# Antibody side chains against the YoeB surface

How does a binder grip a surface where charged and greasy groups sit side by side? This site on the bacterial endoribonuclease YoeB mixes flexible lysines with acidic and hydrophobic residues, so every contact must balance burial, charge and the cost of shedding water.

Target sequence: MGYKLKFSKYALKDAKRLEECGLDKKAKEILKILKENPYQNPPPYEKLKGNLRGKLSRRINIQHRIIYEVLDEEKIVKIYRMWTHYK

Starting antibody Fv: VH: QVQLVQSGAEVKKPGSSVKVSCKASGGSFDIYLYSWVRQAPGQGLEWMGGIFPLFGYKNYAQKFQGRVTITADESTSTAYMELSSLRSEDTAVYYCARLNNHGDDFTMDVWGKGTTVTVSS VL: QSVLTQPPSVSAAPGQKVTISCSGSSSNIDSDEVSWYQQLPGTAPKLLIYDDSSRPSGIPDRFSGSKSGTSATLGITGLQTGDEADYYCGTLDLDEVGIFVFGGGTKLTVL

This is the structural model for those sequences.
């Protein structure tokens, strides 16, 4: 019962950055929610639009988000990014 | 400076299981992905699966799904690979390797020395 | 399923140049960076080339990598007897998140 997480190459890279700036613990808390119920509310999530339609977003802090897709039939949450400031 | 120290050689009977350890030293453990790669005598490298301890992410190659279990213990900086229902064709050297990002690439930049597992009837 | 194809063996004399090919598909080599690994006899593999063409510290510049489309190439110039080893290409497979694939390996003989 629950979901298996799969990480994109870019999400794995983002995870290392999060650890370096001390945000890994917050990211872990969100990922635990995604494993249990990716639709859990609260805490809130956003449905993304445009070219990211079909993906969901949860805030790590004011700057960074976890962007993911839920493959309900497979019971997989695909983590695309965990970092939203790339400059 | 990072080293991966693997457990010693094993001799096993068909149908049994083996669990190989891989202790990381000289740096952080949980922020890297650790892979298990085997090599049968005279054969090439074969990726078996990996674990990312920080987030508990793991994935296995299709060939080994159902027989392999990969785990990590952050408190001892040690990754484990357990292979069950052993057969003679599982006789191989089992390597652990650290995946790290170099630039935009993920590569196996640090390797253990390998653990020889011999399965004989 | 993605398969990386390498020639089983290559050979050349000391001082010569050799190339080792790695052929893949649009789901791996074309879409992801290639790394190369050297395995000297009786030892664990070591990273030789990353990010298609970059060398880690300690790897001499006579080792080079390149990629075009679904094919990658390892080049070795000024061959030495100590280069006699097995060489593997590797990459992430874009069809499977977190899956790594190796080529079948190429045995280099220096005659």
């Amino acid at each position: 019962m629950g979901y298996k997480l799969k990480f994109s190459k870019y999400a794995l890279k983002d995870a290392k950055r999060l650890e370096e700036c001390g945000l890994d613990k917050k990211a872990k808390e969100i990922l635990k929610i995604l494993k249990e119920n990716p639709y859990q509310n609260p805490p809130p999530y956003e449905k993304l639009k445009g070219n990211l339609r079909g993906k969901l977003s949860r805030r790590i802090n004011i700057q960074h988000r976890i962007i993911y897709e839920v493959l309900d039939e497979e019971k997989i949450v695909k983590i695309y990014r965990m970092w939203t400031h790339y400059k | 400076q990072v080293q991966l120290v693997q457990s010693g050689a094993e001799v096993k009977k068909p149908g049994s299981s083996v669990k190989v350890s891989c202790k990381a030293s000289g740096g952080s453990f949980d922020i890297y992905l650790y892979s298990w790669v085997r090599q049968a005598p005279g054969q090439g490298l074969e990726w078996m699966g990996g674990i990312f301890p920080l987030f508990g992410y793991k994935n296995y190659a299709q060939k080994f799904q159902g027989r392999v279990t990969i785990t990590a213990d952050e408190s001892t900086s040690t990754a484990y690979m357990e292979l069950s229902s052993l057969r003679s064709e599982d006789t191989a050297v089992y390597y652990c390797a650290r995946l790290n990002n170099h630039g935009d690439d993920f590569t196996m930049d640090v390797w253990g020395k390998g653990t020889t597992v011999t399965v004989s009837s | 399923q993605s398969v990386l194809t390498q020639p089983p063996s290559v050979s050349a004399a000391p001082g010569q140049k050799v190339t080792i090919s790695c052929s893949g598909s649009s789901s791996n080599i074309d879409s992801d960076e290639v790394s190369w690994y050297q395995q000297l006899p009786g030892t664990a593999p070591k990273l030789l080339i990353y990010d298609d063409s970059s060398r880690p510290s300690g790897i001499p510049d006579r080792f080079s990598g390149s990629k075009s489309g679904t094919s990658a190439t390892l080049g070795i110039t000024g061959l030495q007897t100590g280069d006699e080893a097995d060489y593997y290409c590797g990459t992430l497979d874009l069809d499977e998140v977190g899956i790594f694939v190796f080529g079948g390996g190429t045995k280099l003989t220096v005659l």

The structures and binding outcomes here are computed estimates, and none has been measured. Binder residues are marked HC (heavy chain) or LC (light chain), numbered sequentially along each chain; unmarked residues belong to the target. Each design is built from, and compared with, the baseline: the best design so far.

## HC L33→I / LC S31→D / LC V97→D

Do these replacements make predicted binding tighter, looser or the same?

Tighter. In CDR-H1, HC I33 rests against L12, which the leucine only grazed. LC D31 comes within reach of K9, while LC D97 trades the valine's packing against F7 and S8 for a faint contact with K6. Better hydrophobic fit and more negative charge near lysines could both help. All three replacements enter the baseline.

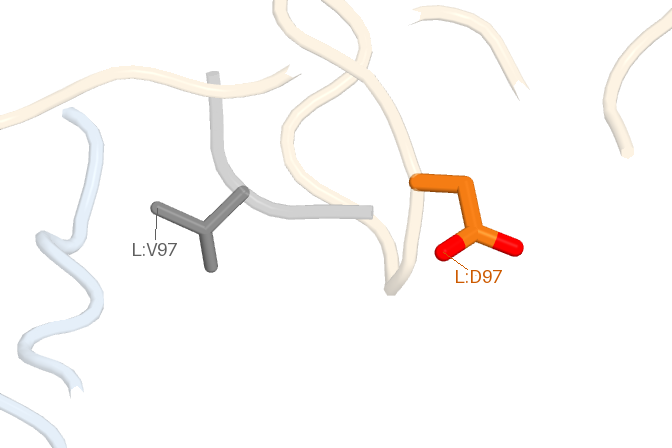
LC V97→D, with the old binder laid onto the new pose, shows the old side chain in gray and the new in orange; target residues, blue in these close-ups, are too distant to be drawn here. These views use one predicted model apiece and draw its polar contacts as dashes; only those that persist from model to model count as bonds in the text.

## HC F55→Q / HC K58→T

If the baseline acquires this pair, which way does predicted binding move?

Sharply downward, and the binder cannot be placed reliably. In the baseline, HC F55 of CDR-H2 nestles among F7, A15, A27, K28, L31 and M82, whereas HC K58 merely brushes K4. Putting a polar amide into that largely hydrophobic pocket is the likelier cause.

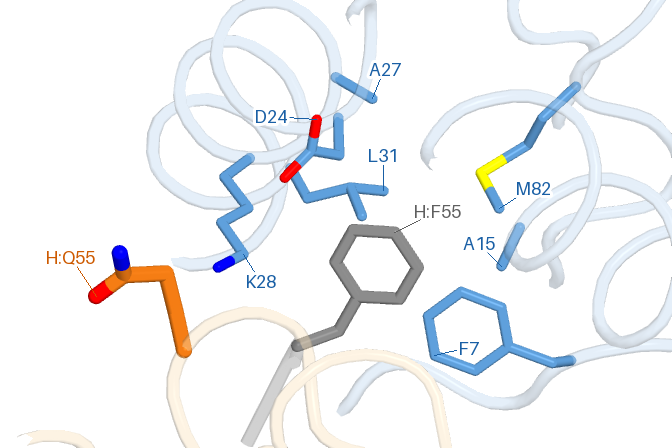
HC F55→Q is shown with target F7, A15, D24, A27, K28, L31 and M82.

## HC N100→Y / HC D104→I

True or false: these CDR-H3 replacements are predicted to favor binding.

False; they are expected to disfavor it. HC Y100 turns a marginal contact with K16 into a hydrogen bond, and HC N101 gains hydrogen bonds too. But HC I104 loses the aspartate's salt bridge and backbone hydrogen bond to K13, which may outweigh those gains.

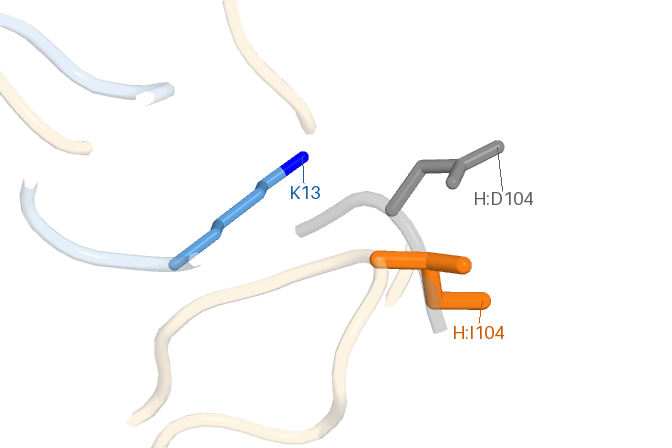
HC D104→I is shown with target K13.

## HC F52→D / LC D31→G / LC D32→F

Does predicted binding rise after these replacements?

No, it falls steeply, leaving no trustworthy pose. The baseline has HC F52 against L12 and A15, LC D32 salt-bridged to K9, and LC D31 near that same lysine. The design puts charge on a hydrophobic patch and strips it from beside a lysine; either mismatch could be responsible.

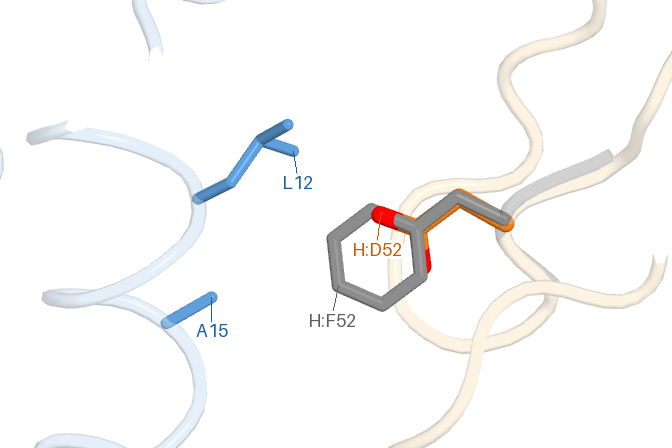
HC F52→D, laid onto the earlier design's pose, is shown with target L12 and A15.

## HC K58→P / HC N101→T

What is the computed verdict on this pair: tighter, looser or unchanged?

Much looser. HC T101 settles against K13, which the asparagine only skimmed. However, HC P58 loses the lysine's light touch on K4, and neighboring HC N59 loses its hydrogen bond to K4. Proline restricts the backbone and may distort this end of CDR-H2.

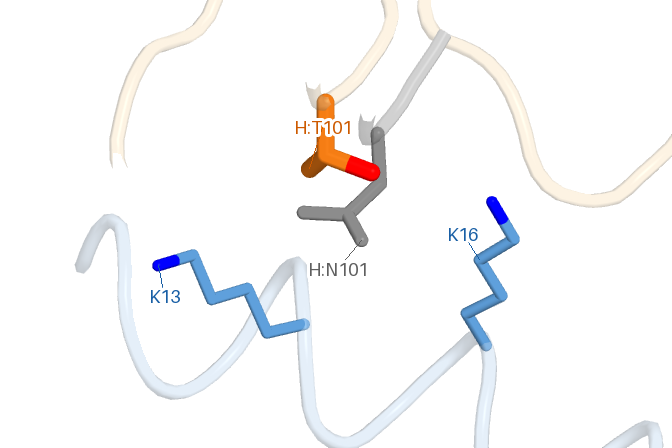
HC N101→T is shown with target K13 and K16.

## HC F52→Y / HC N101→L

Suppose the baseline takes on these replacements. Where is binding expected to go?

Upward. HC L101 lies against K13, K16 and R17, where the asparagine made little contact. These basic side chains have hydrocarbon stems, a plausible resting place for leucine. HC Y52 keeps an aromatic ring against L12, though it loses A15, and HC F55 slips off F7 and A27. Neither replacement can be credited alone, and both join the baseline.

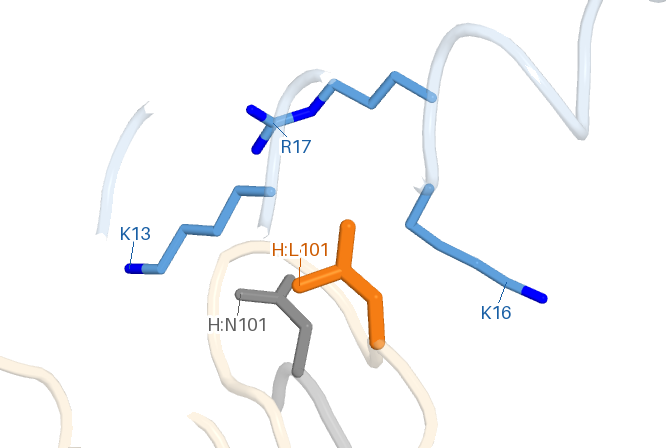
HC N101→L is shown with target K13, K16 and R17.

## HC G56→D / LC E96→D

Relative to the baseline, this pair favors predicted binding: true or false?

True. HC D56, like the glycine, only brushes K35, and LC position 96 has no lasting target contact either way. Nearby, HC Y52 regains A15 and HC F55 regains F7 and A27. The direct contacts do not explain the gain, but CDR-H2 may be better seated. Both replacements are carried forward.

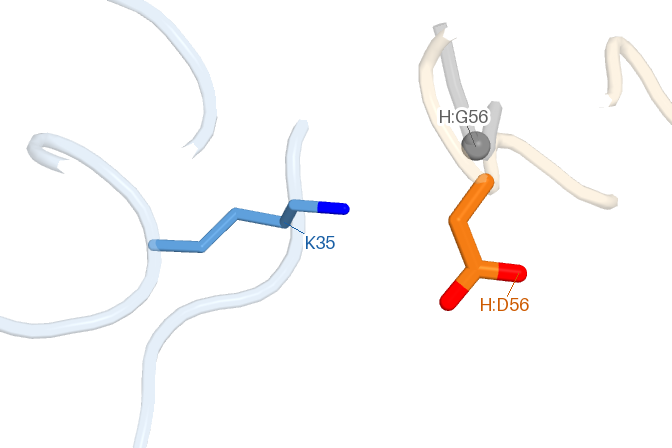
HC G56→D is shown with target K35.

## HC L54→A / HC F55→I / HC D105→S

Determine whether modelled binding rises with this combination.

No, it drops sharply. The pose shifts, and HC A54 scarcely reaches K28, against which the leucine rested. HC I55 keeps F7, A15 and L31 but loses A27, K28, M82 and a backbone hydrogen bond to K35. HC position 105 stays clear of the target. The two smaller side chains probably underfill the site.

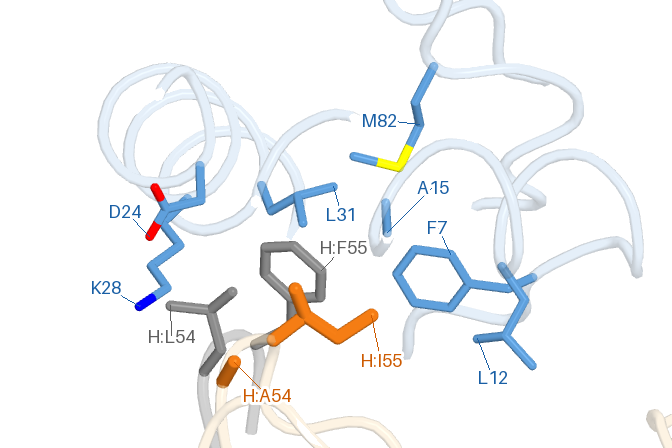
HC L54→A / HC F55→I is shown with target F7, L12, A15, D24, K28, L31 and M82.

## HC L54→A / LC S54→K

Is this design predicted to bind more tightly, more loosely or equally well?

Far more loosely. HC A54 only grazes E19 and K28, and HC F55 moves toward D24, losing F7, A27 and its backbone bond to K35. The leucine may help position its neighbor. In CDR-L2, LC position 54 makes no regular contact before or after, though added positive charge could be unwelcome near a lysine-rich surface.

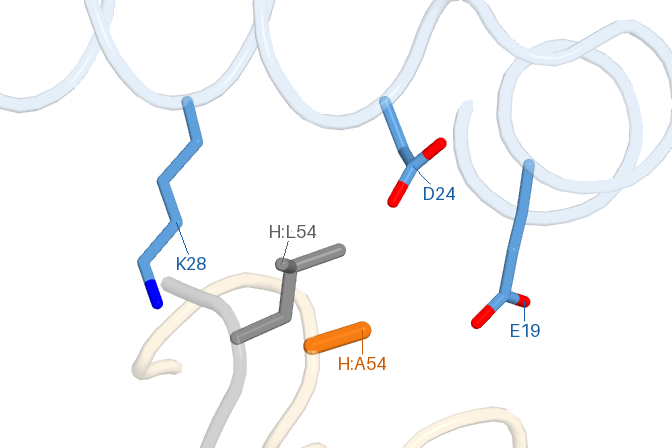
HC L54→A is shown with target E19, D24 and K28.

## HC Y57→H / HC D105→S

Were the baseline to gain this pair, which direction would predicted binding take?

Steeply downward. HC H57 still meets F7, as the tyrosine did, and HC position 105 remains out of contact. Elsewhere, HC I31 and HC F106 lose contact with K16, and HC N59 with K4. The replaced residues' own contacts do not explain the drop; a smaller ring or the lost negative charge might contribute.

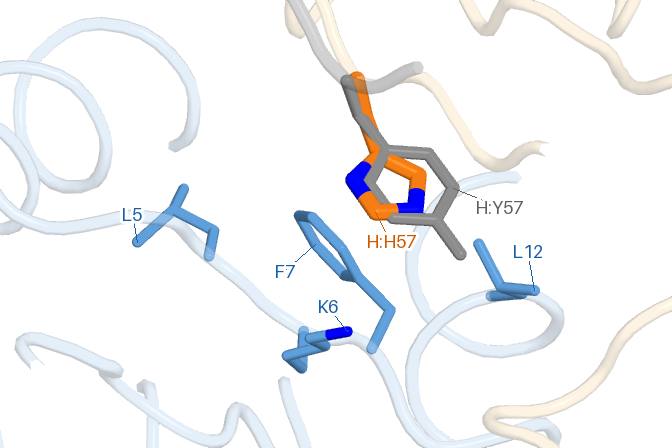
HC Y57→H is shown with target L5, K6, F7 and L12.

## HC L54→A / HC H102→S

True or false: binding is expected to benefit from these replacements.

False; it is predicted to suffer greatly. HC S102 adds a hydrogen bond to K16 where the histidine had no stable contact. HC A54 touches E19 and bonds to K28 through the backbone, but the leucine's packing there is gone. HC F55 again loses F7, A27 and K35, and the new polar contacts apparently cannot compensate.

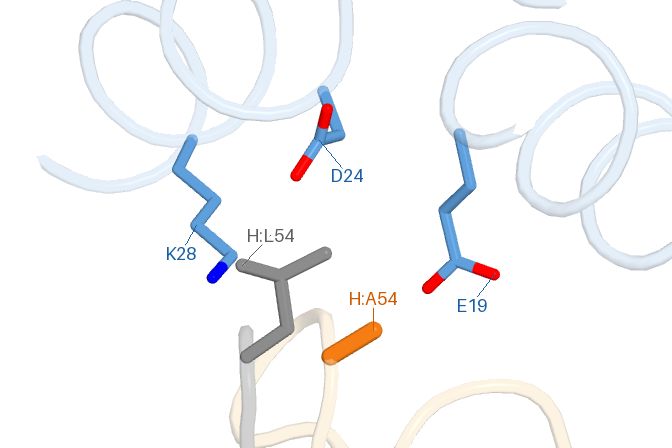
HC L54→A is shown with target E19, D24 and K28.

## HC L54→R / HC L101→E / HC F106→V

Does computed binding rise with these three replacements?

No, it falls a long way. HC R54 exchanges packing against K28 for a backbone hydrogen bond and a salt bridge to D24. In CDR-H3, HC E101 hardly reaches K13 and K16, and HC V106 gives up the phenylalanine's hold on L12, K13 and K16. Complementary charge seems a poor substitute for covering this helix.

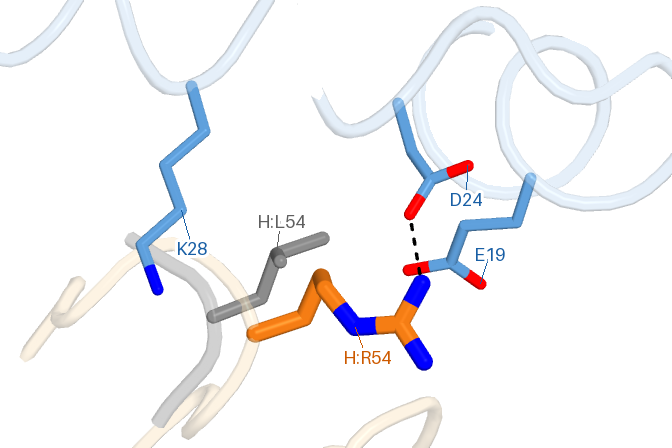
HC L54→R is shown with target E19, D24 and K28.

## HC L54→A / LC P56→A

What is the prediction for this pair: tighter, looser or no different?

Much looser. HC A54 makes a backbone hydrogen bond to K28 in place of the leucine's packing, and HC F55 once more loses F7, A27 and K35. LC position 56 lies outside the interface throughout. The same pattern with different companion replacements points toward HC L54→A, without isolating it.

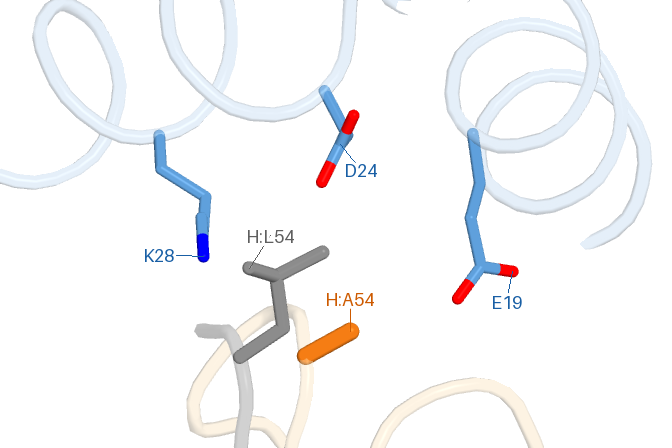
HC L54→A is shown with target E19, D24 and K28.

## HC L54→M / HC F55→I

Imagine the baseline with these replacements. Which way does modelled binding go?

Downward. HC M54 leaves K28 for A15, E19 and D24. HC I55 retains F7, A15 and L31 but misses A27, K28 and M82. Both side chains remain hydrophobic, which suggests that shape matters too: branched isoleucine does not span the pocket as the flat ring does.

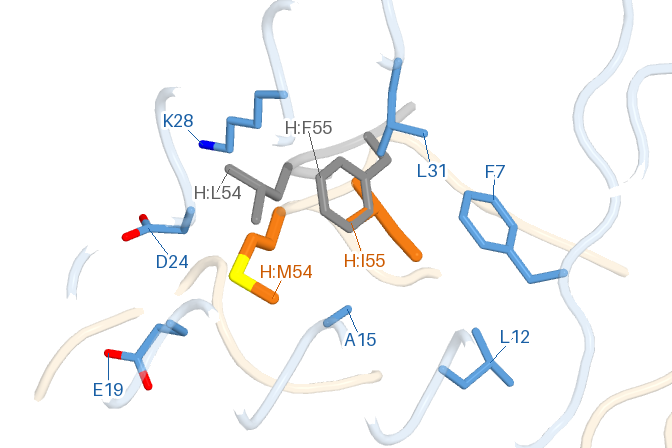
HC L54→M / HC F55→I is shown with target F7, L12, A15, E19, D24, K28 and L31.

## HC I31→A / HC L54→A / LC L92→I

This combination favors predicted binding over the baseline: true or false?

False; it is computed to weaken binding. HC A31 preserves the isoleucine's contact with E19 and backbone hydrogen bond to K16. But HC A54 only skims K28, HC F55 loses F7 and K28, and LC I92 in CDR-L3 draws back from K9. Thinner packing in both chains is a plausible cause.

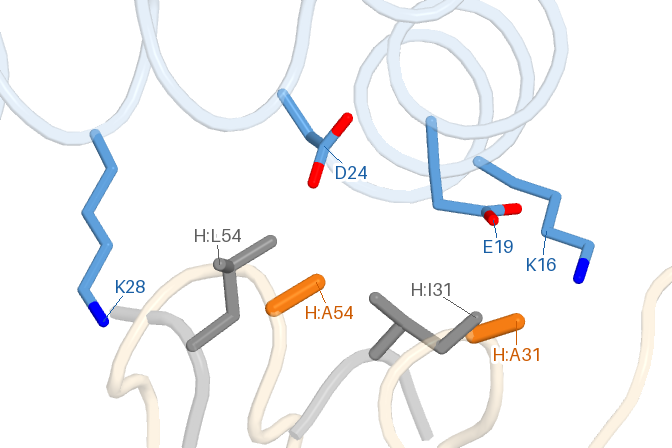
HC I31→A / HC L54→A is shown with target K16, E19, D24 and K28.

## HC F55→I / HC D56→E / LC L92→Q

Determine whether predicted binding rises in this design.

No, it falls. The longer HC E56 forms a salt bridge with K35, which the aspartate only approached. HC I55, however, again misses A27, K28 and M82, and polar LC Q92 loses the leucine's snug fit against K9. The salt bridge apparently does not repay the lost packing.

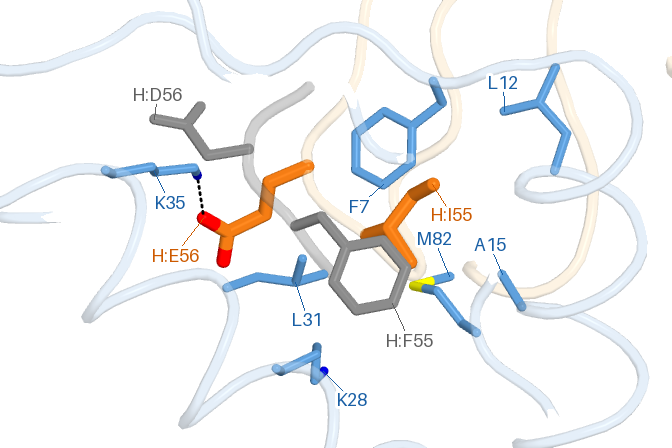
HC F55→I / HC D56→E is shown with target F7, L12, A15, K28, L31, K35 and M82.

## HC I31→M / HC D56→Y

Should this pair bind more tightly, more loosely or the same, as modelled?

Far more loosely. HC M31 keeps the contacts with K16 and E19. HC Y56 spreads over K28, L31, K32 and K35, well beyond the aspartate's reach, but HC F55 loses A27, K28 and its bond to K35. The new ring may compete with its neighbor, and it also removes a negative charge beside lysines.

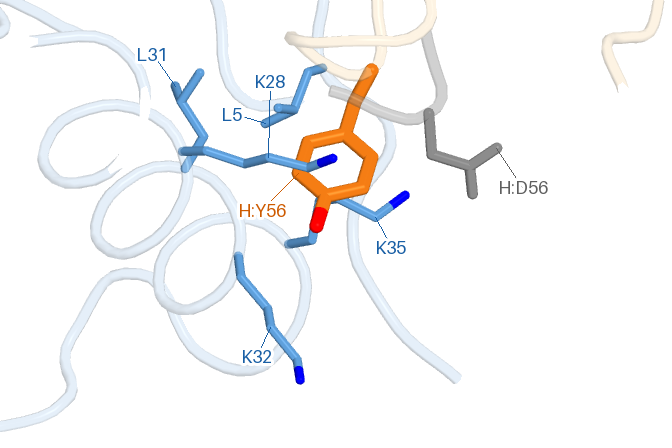
HC D56→Y is shown with target L5, K28, L31, K32 and K35.

## HC L54→A / LC E33→Q / LC S54→K

If the baseline receives these replacements, where does expected binding move?

Sharply downward. Neutral LC Q33 in CDR-L1 loses the glutamate's salt bridge to K13, and LC K54 adds positive charge without engaging the target. HC A54 retains little contact with K28, while HC F55 loses A27 and K35. Poorer packing and poorer charge matching probably both contribute.

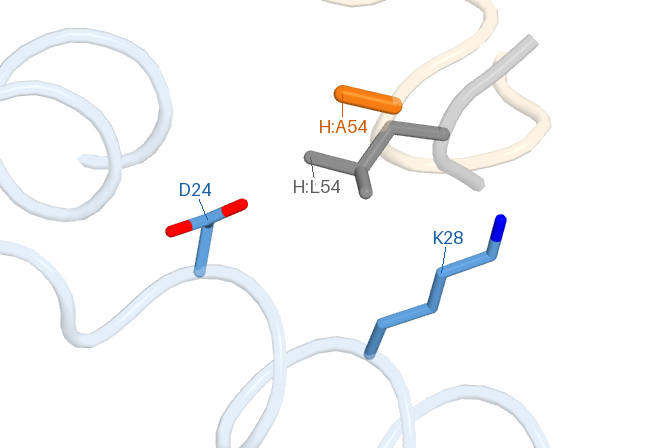
HC L54→A is shown with target D24 and K28.

## What YoeB wants from a binder

The best design carries HC L33→I / HC F52→Y / HC G56→D / HC N101→L / LC S31→D / LC E96→D / LC V97→D. It has a confidently modelled interface and is predicted to bind far better than the starting antibody.

Best design: VH: QVQLVQSGAEVKKPGSSVKVSCKASGGSFDIYIYSWVRQAPGQGLEWMGGIYPLFDYKNYAQKFQGRVTITADESTSTAYMELSSLRSEDTAVYYCARLNLHGDDFTMDVWGKGTTVTVSS VL: QSVLTQPPSVSAAPGQKVTISCSGSSSNIDDDEVSWYQQLPGTAPKLLIYDDSSRPSGIPDRFSGSKSGTSATLGITGLQTGDEADYYCGTLDLDDDGIFVFGGGTKLTVL

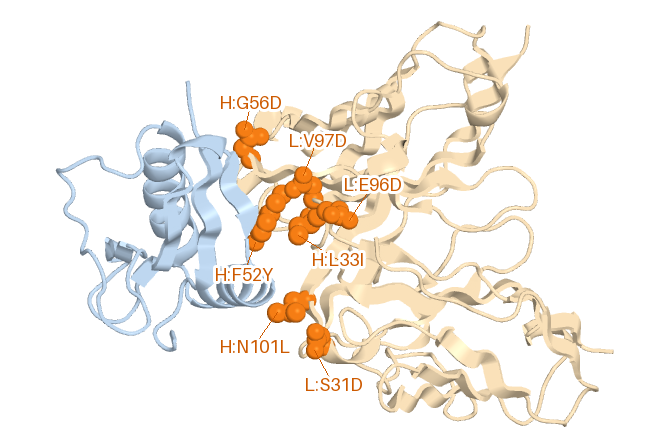
The whole final complex shows the target in pale blue, the binder in pale orange, and side chains that differ from the start as orange spheres.

Because replacements always come in groups, preferences at individual positions are inferences. The predictions favor a hydrophobic center in CDR-H2: HC F55 in the pocket formed by F7, A15, A27, K28, L31 and M82, HC L54 against K28, and aromatic rings at HC Y52 and HC Y57 against L12, A15 and F7. They also favor bulky nonpolar side chains along the helix, with HC L101 and HC F106 covering K13 and K16, and LC L92 and LC L94 against K9.

Around this center, they favor acidic and polar partners for the lysines: LC D31 and LC D32 at K9, LC E33 and HC D104 at K13, LC D97 at K6, HC D56 near K35, HC N59 at K4 and HC N100 at K16.

The predictions argue against shrinking the hydrophobic anchors or making them polar, removing acidic side chains, and placing proline at HC position 58 or a large ring at HC position 56. Above all, avoid gaining a hydrogen bond or salt bridge at the expense of the central packing.